# Editing a nanobody against a DUF3168 domain-containing protein

A tryptophan on a helix was the landmark of this site, which also took in neighbouring helical residues and a nearby strand. The target was a DUF3168 domain-containing protein from Hyphomicrobiales, and the binder was a nanobody of 124 residues.

Target sequence: MIAALELQAAVVAHLLADADLAALVGDRIHDSAPRAAAFPSVTFGETGQADWSSDNEAGGEVRLSLHVWSRGVGKREAWTVIGHLMRLLHDAPLSLEAHALVLLRVTFAEVRLDPDGLTEHGVVRVAALVED

Starting nanobody: EVQLVESGGGLVQPGGSLRLSCAASGFTFEDYPMSWVRQAPGKGLEWIGRIFPNGFVDYNPSLKSLVTISRDNSKNTLYLQMNSLRAEDTATYYCAKDNNERYEPGSIEYLDYWGQGTTVTVSS

The predicted pose of the binder on its target:
């Protein structure tokens, strides 16, 4: 299994199991662009994977993007959801089936008001180092 | 006008404890992540941690066991609890407001308003 797909599946399961995040987003954690019907929600954006070909090292870097969609008052709801994503993902010891997760970190977060003037859009970037 | 006023600094013996406070005004405090940063004499700025509106704290890993960051949104106040203080913890401690748009762990680049700082001296 491609490491990025395995990692995303593990992240999805991890996020769905958390009661505090569920109090905000419910089960609205989707693998594609946001559905129009409900806020707040989390979606996965682009994923990337770079394998290392150095001598005697078998591993890779996986990059994930998560998107937070919020229509609360101001940026508070979006940053609250991001705070839970940080808690759940930063240094999280997730188990992968075909790979060993060496490191998982949130590297960047951003919240900007969308052009519609209604939706606060959070972007959370996550980096992982994995080994075979 | 955004204002951040730190207090609670002073002289403390090694092994002692101290709680710093930061009174915030001029913005909706509960909407913003907040940070503590310190600067030892003759050294660069060292980010201590960032607290999110939900109460989660992203700590500098090297300081995580030494400090606790908390906030009281009803009082517009940010706190830094420090325990088991050592001479190397002597510094000016700043509270800072994030710009509410961007965050990078360990970075102070996106902190748009800073207090004047409060000085902690750990000495016998």
């Amino acid at each position: 299994m491609i490491a990025a797909l395995e990692l995303q599946a593990a992240v999805v399961a991890h996020l769905l199991a958390d009661a505090d995040l569920a109090a905000l987003v419910g089960d609205r954690i989707h693998d594609s662009a946001p559905r129009a019907a409900a806020f707040p929600s989390v979606t996965f954006g682009e994923t990337g994977q770079a394998d290392w070909s150095s001598d005697n090292e078998a591993g890779g870097e996986v990059r994930l993007s998560l998107h937070v969609w919020s229509r609360g008052v101001g940026k508070r709801e979006a940053w609250t959801v991001i705070g839970h994503l940080m808690r759940l993902l930063h240094d999280a010891p997730l188990s992968l089936e075909a790979h060993a997760l060496v490191l998982l970190r949130v590297t960047f977060a951003e919240v900007r008001l969308d052009p519609d003037g209604l939706t606060e859009h959070g972007v959370v970037r996550v980096a992982a180092l994995v080994e075979d | 006008e955004v204002q951040l006023v730190e207090s609670g600094g002073g002289l403390v013996q090694p092994g002692g404890s101290l709680r710093l406070s930061c009174a915030a005004s001029g913005f909706t405090f509960e909407d913003y992540p907040m940070s503590w940063v310190r600067q030892a004499p003759g050294k660069g700025l060292e980010w201590i941690g960032r607290i999110f509106p939900n109460g989660f704290v992203d700590y500098n890993p090297s300081l995580k066991s030494l400090v606790t960051i908390s906030r009281d949104n009803s009082k517009n106040t940010l706190y830094l609890q420090m325990n088991s203080l050592r001479a190397e913890d002597t510094a000016t401690y700043y509270c800072a407001k994030d710009n509410n748009e961007r965050y990078e762990p360990g970075s102070i680049e996106y902190l748009d308003y800073w207090g004047q700082g409060t000085t902690v001296t750990v000495s016998s």

All structures and binding changes described here were computed predictions, not measurements. Residues were numbered sequentially along each chain, without an antibody numbering scheme.

In the starting model, that tryptophan, target W79, was surrounded by binder P33 from CDR1, F52 and P53 from CDR2, and N100 and Y103 from CDR3. CDR1 also met target R76, while CDR2 extended along the helix to G83, H84, M86 and R87. CDR3 lay against the target strand, making backbone hydrogen bonds with A109 and V111. Each step edited the best design so far, called the reference, and was judged against it.

## Step 1: P33L and F52Y

Checked in silico, P33L with F52Y looked like an upgrade in predicted binding. In CDR1, leucine rested against target W79, as proline had. In CDR2, tyrosine kept the phenylalanine's contacts with target W79 and G83 but exchanged M86 for I82. Elsewhere, binder N54, D58 and N100 lost their packing against target H84, M86 and K75, respectively.

Leucine offered a larger, more flexible hydrocarbon surface, and tyrosine added a hydroxyl, but this step could not separate their effects. Both edits were carried forward.

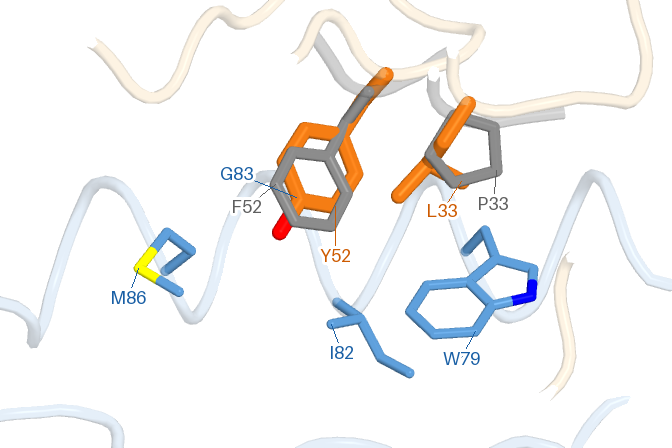
P33L and F52Y beside target W79, I82, G83 and M86, with old side chains in gray, new ones in orange and target residues in blue. Only one of the repeated predictions is pictured each time, with dashes for its possible hydrogen bonds; the text follows the consensus of the predictions, so the two can differ.

## Step 2: P53W

P53W, within the binder's CDR2, was predicted to disfavor binding strongly. Proline had sat against target W79, whereas the tryptophan could not be placed reliably. With no trustworthy new contacts to inspect, one could only infer that an indole was too bulky for the space. The reference kept proline.

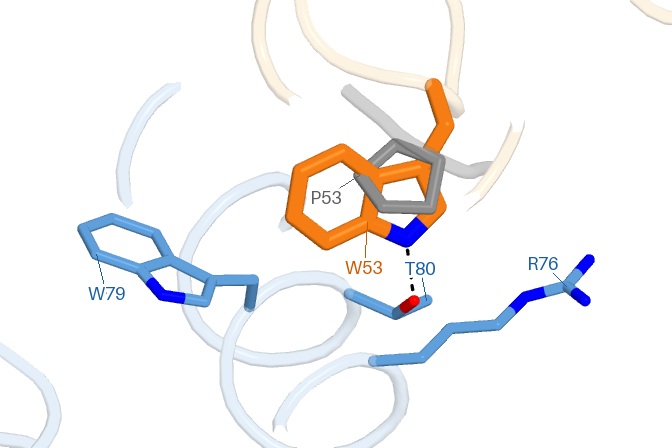
P53W with target R76, W79 and T80.

## Step 3: R102I

The modelled complex bearing R102I was likely about as tight as the reference. In CDR3, arginine had leaned on target F108 and formed a salt bridge with E110. Isoleucine retained only the F108 contact.

The salt bridge therefore seemed to bring little net benefit, perhaps because the arginine also lay near the like charge of target R112 in the starting model. The edit was not kept.

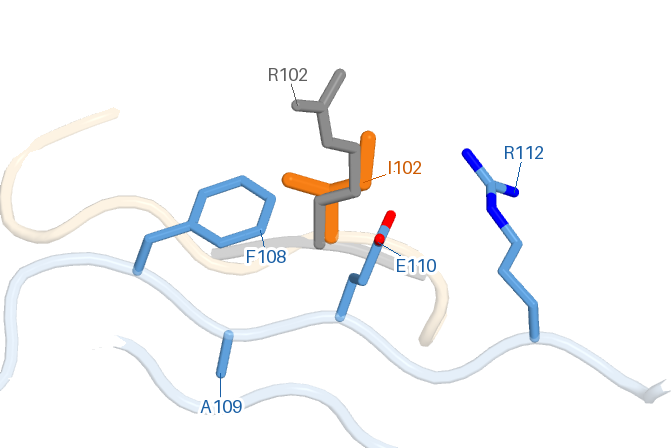
R102I with target F108, A109, E110 and R112.

## Step 4: P53L

With P53L in place, the binder was predicted to outbind the reference. Proline had touched only target W79, but leucine reached R76 as well. Its CDR2 neighbours also gained: Y52 met target M86, and N54 recovered its packing against H84 and hydrogen-bonded to the backbone of G83.

A medium-sized aliphatic side chain plausibly fitted against both the indole and the hydrocarbon stem of the arginine, without the bulk of tryptophan. This design became the reference.

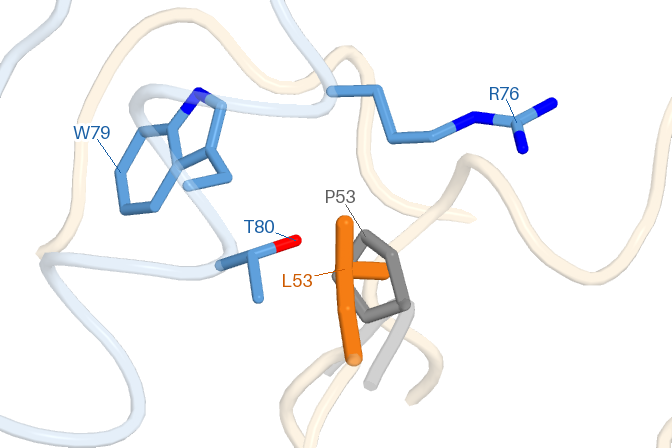
P53L with target R76, W79 and T80.

## Step 5: N54D and E101L

On computation, N54D with E101L looked like a downgrade. In CDR2, aspartate preserved the asparagine's packing and hydrogen bond with target H84 but lost its hold on G83, including the backbone hydrogen bond. In CDR3, leucine made the same main-chain hydrogen bond to target V111 that glutamate had made.

The altered contacts pointed toward position 54, although a paired change could not establish the cause. Neither edit was retained.

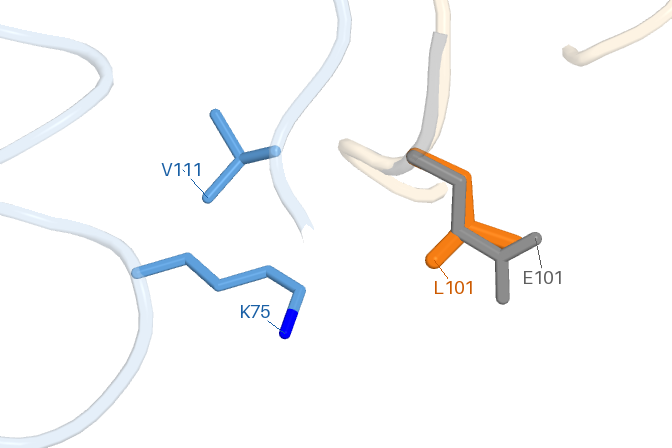
E101L with target K75 and V111.

## Step 6: N54D

N54D alone, within CDR2, disfavored binding in the prediction. Aspartate lay against target G83 and H84, hydrogen-bonded to the side chain and backbone of H84, and formed a salt bridge with R87. Such attractive contacts did not readily explain the decline.

One clue was the missing hydrogen bond to the backbone of target G83. Asparagine's amide could donate to a carbonyl, which a charged aspartate could not, and partly burying that charge may have added a cost. The reference kept N54.

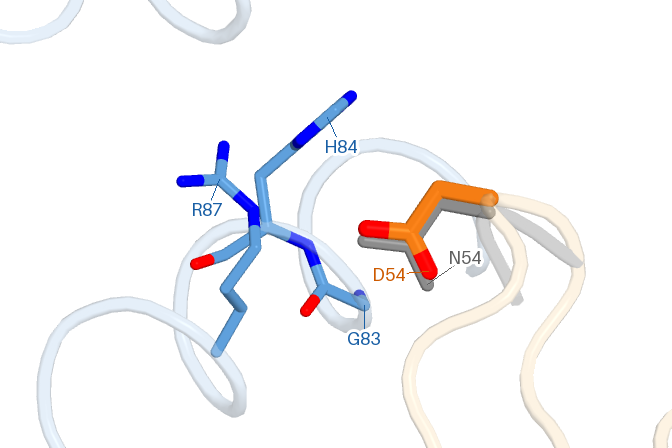
N54D with target G83, H84 and R87.

## Step 7: N54G and F56P

The predicted complex bearing N54G and F56P was likely looser than the reference. Glycine made no lasting contact where asparagine had engaged target G83 and H84. Proline at binder position 56 touched target G83, H84 and R87, whereas phenylalanine had covered M86, R87 and H90.

CDR2 thus lost both an amide and an aromatic ring, and the replacements may also have reshaped its backbone. Their separate effects remained unknown, and both were dropped.

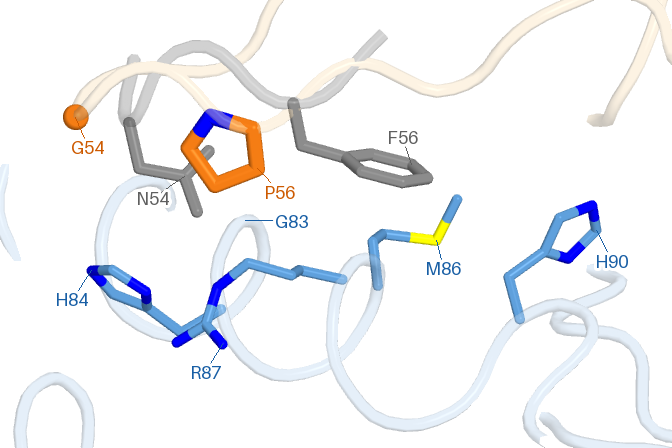
N54G and F56P with target G83, H84, M86, R87 and H90.

## Step 8: L33W

With L33W in place, the modelled binder appeared to fall far short of the reference. Leucine had supplied a CDR1 contact with target W79, but no dependable arrangement emerged for tryptophan. Since both proline and leucine had been accommodated here, crowding was a reasonable guess. L33 stayed.

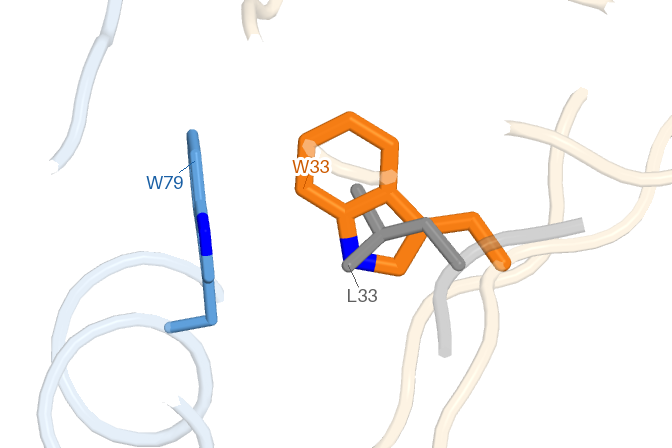
L33W with target W79.

## Step 9: F56L

Tested computationally, F56L looked like a large downgrade. Phenylalanine had spanned target M86, R87 and H90, while leucine reached only R87. The losses spread along CDR2: binder L53 came away from target W79, and N54 lost its packing and hydrogen bond with H84.

Hydrophobicity alone was apparently insufficient. The broad, flat ring may have helped seat the whole loop, a reading also compatible with the earlier proline variant. The edit was discarded.

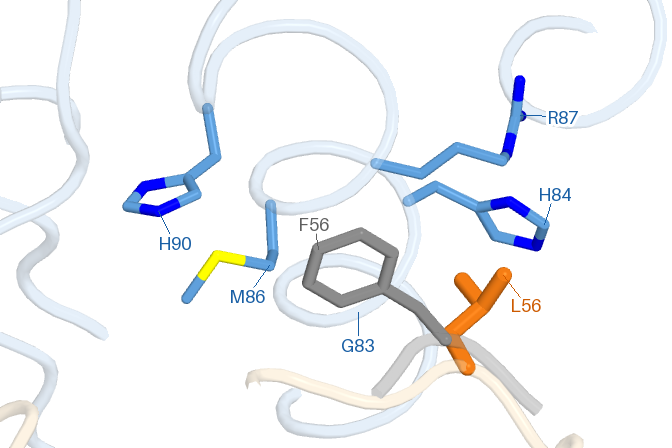
F56L with target G83, H84, M86, R87 and H90.

## Step 10: E104W

E104W, within CDR3, had a roughly neutral influence on predicted binding. Tryptophan lay against target F108 just as glutamate had, while binder Y103 lost contact with target W79. Either the aromatic pairing added little, or the neighbouring loss offset it. The reference was unchanged.

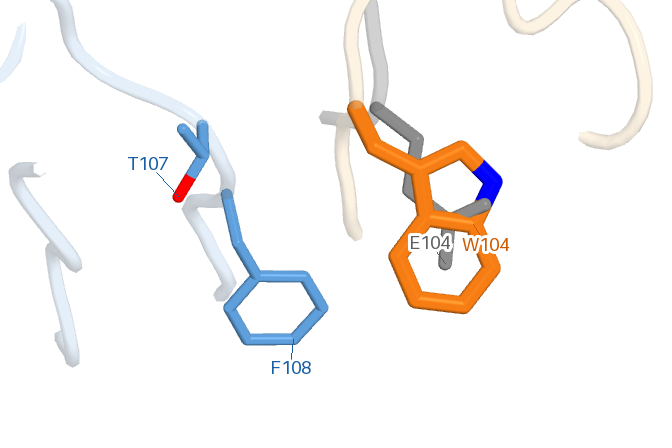
E104W with target T107 and F108.

## Step 11: L53E

The complex bearing L53E was expected to be far looser than the reference. Leucine had nestled against target R76 and W79, but glutamate only grazed those residues and T80. Binder N54 also lost its packing and backbone hydrogen bond with target G83.

Despite the nearby arginine, no salt bridge appeared. The position seemed to need nonpolar surface more than a complementary charge, and leucine was retained.

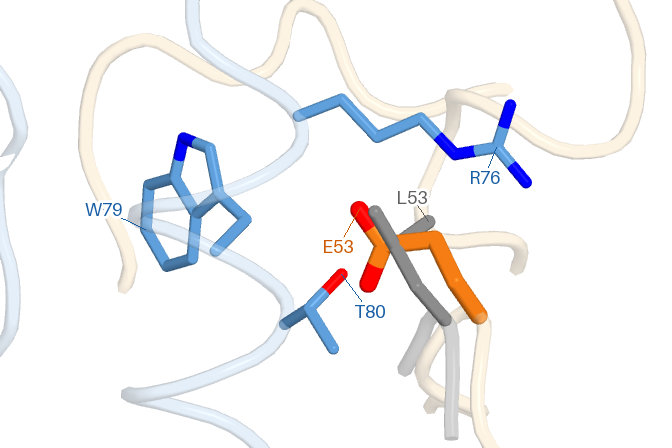
L53E with target R76, W79 and T80.

## Step 12: L53D

With L53D in place, the binder was predicted to underperform the reference by a wide margin. Aspartate hydrogen-bonded to target T80 but gave up leucine's contacts with R76 and W79. Next door, binder N54 lost its packing against target G83 and its hydrogen bond to H84.

The new polar contact apparently could not repay the lost hydrophobic fit and the disturbance to the loop. The edit was not carried forward.

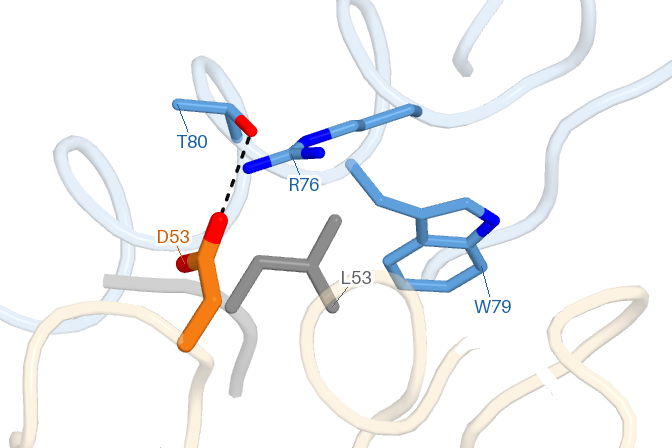
L53D with target R76, W79 and T80.

## Step 13: Y52F

Checked in silico, Y52F looked like an upgrade in expected binding. It restored the original CDR2 residue, and both rings contacted target W79, G83 and M86, so the contacts did not explain the gain. Possibly the hydroxyl was costly to bury against this largely nonpolar patch.

This design became the reference. The result also suggested that P33L had driven the gain in step 1, although position 53 had changed in the meantime.

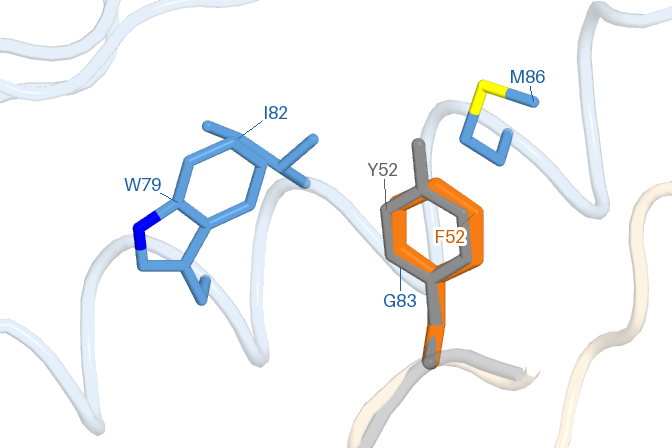
Y52F with target W79, I82, G83 and M86.

## Step 14: N100Q

N100Q, within CDR3, was computed to have little influence on binding. Glutamine preserved the packing against target W79 and the hydrogen bond to it from the binder's backbone. The longer side chain also reached target K75, with no evident benefit. The reference kept asparagine.

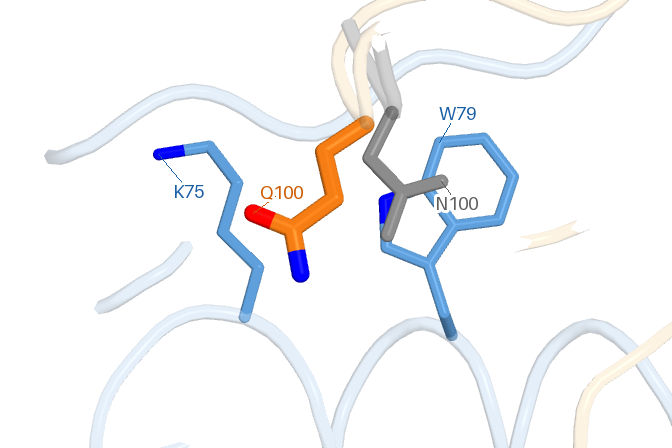
N100Q with target K75 and W79.

## Step 15: L53E

The modelled complex bearing L53E, now alongside binder F52, was likely much looser than the reference. Glutamate again merely brushed target R76, W79 and T80, in place of leucine's closer fit against R76 and W79. Binder N54 lost its hydrogen bond to the target G83 backbone and its packing against H84.

The penalty thus appeared with either aromatic residue at position 52, and the edit was dropped.

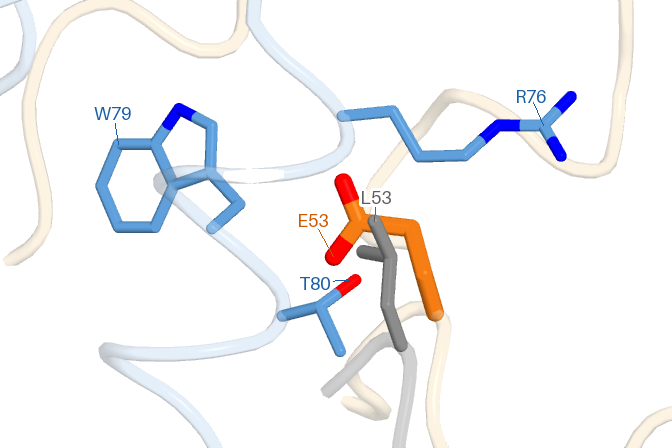
L53E beside target R76, W79 and T80.

## The resulting design

The best design was the one from step 13. It differed from the start only by P33L and P53L, and it was predicted to bind far better, with a confidently modelled interface.

Final nanobody: EVQLVESGGGLVQPGGSLRLSCAASGFTFEDYLMSWVRQAPGKGLEWIGRIFLNGFVDYNPSLKSLVTISRDNSKNTLYLQMNSLRAEDTATYYCAKDNNERYEPGSIEYLDYWGQGTTVTVSS

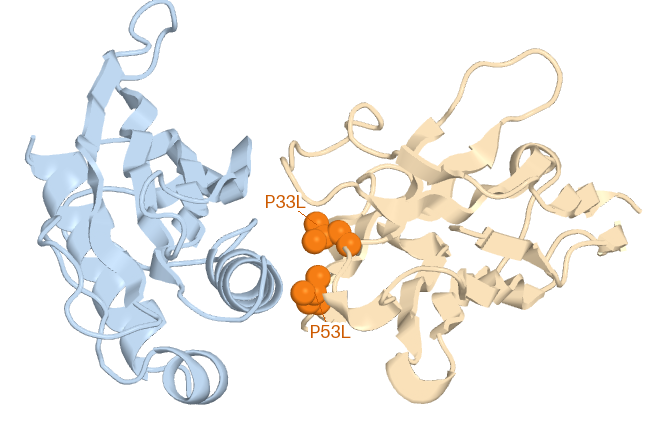
The whole final complex, with the target in pale blue, the binder in pale orange and the side chains from P33L and P53L as orange spheres.

## What the target wanted from a binder

The predictions favored moderately sized hydrophobic side chains around target W79, with leucine at binder positions 33 and 53, and phenylalanine over tyrosine at 52. Farther along the helix, they favored the neutral amide of binder N54 against target G83 and H84, and the ring of F56 over M86 and R87.

In the final model, binder E30 and D31 formed salt bridges with target R76, and binder Y103 linked target W79 and M86 to A109, although these positions were never varied. CDR3 held the target strand through backbone hydrogen bonds from E101 and Y103, and the substitutions tried at 100, 102 and 104 made little difference.

The predictions argued against aspartate at binder position 54 and against glycine there paired with proline at 56. They argued most strongly against tryptophan at 33 or 53, an acidic side chain at 53, and exchanging the ring at 56 for leucine.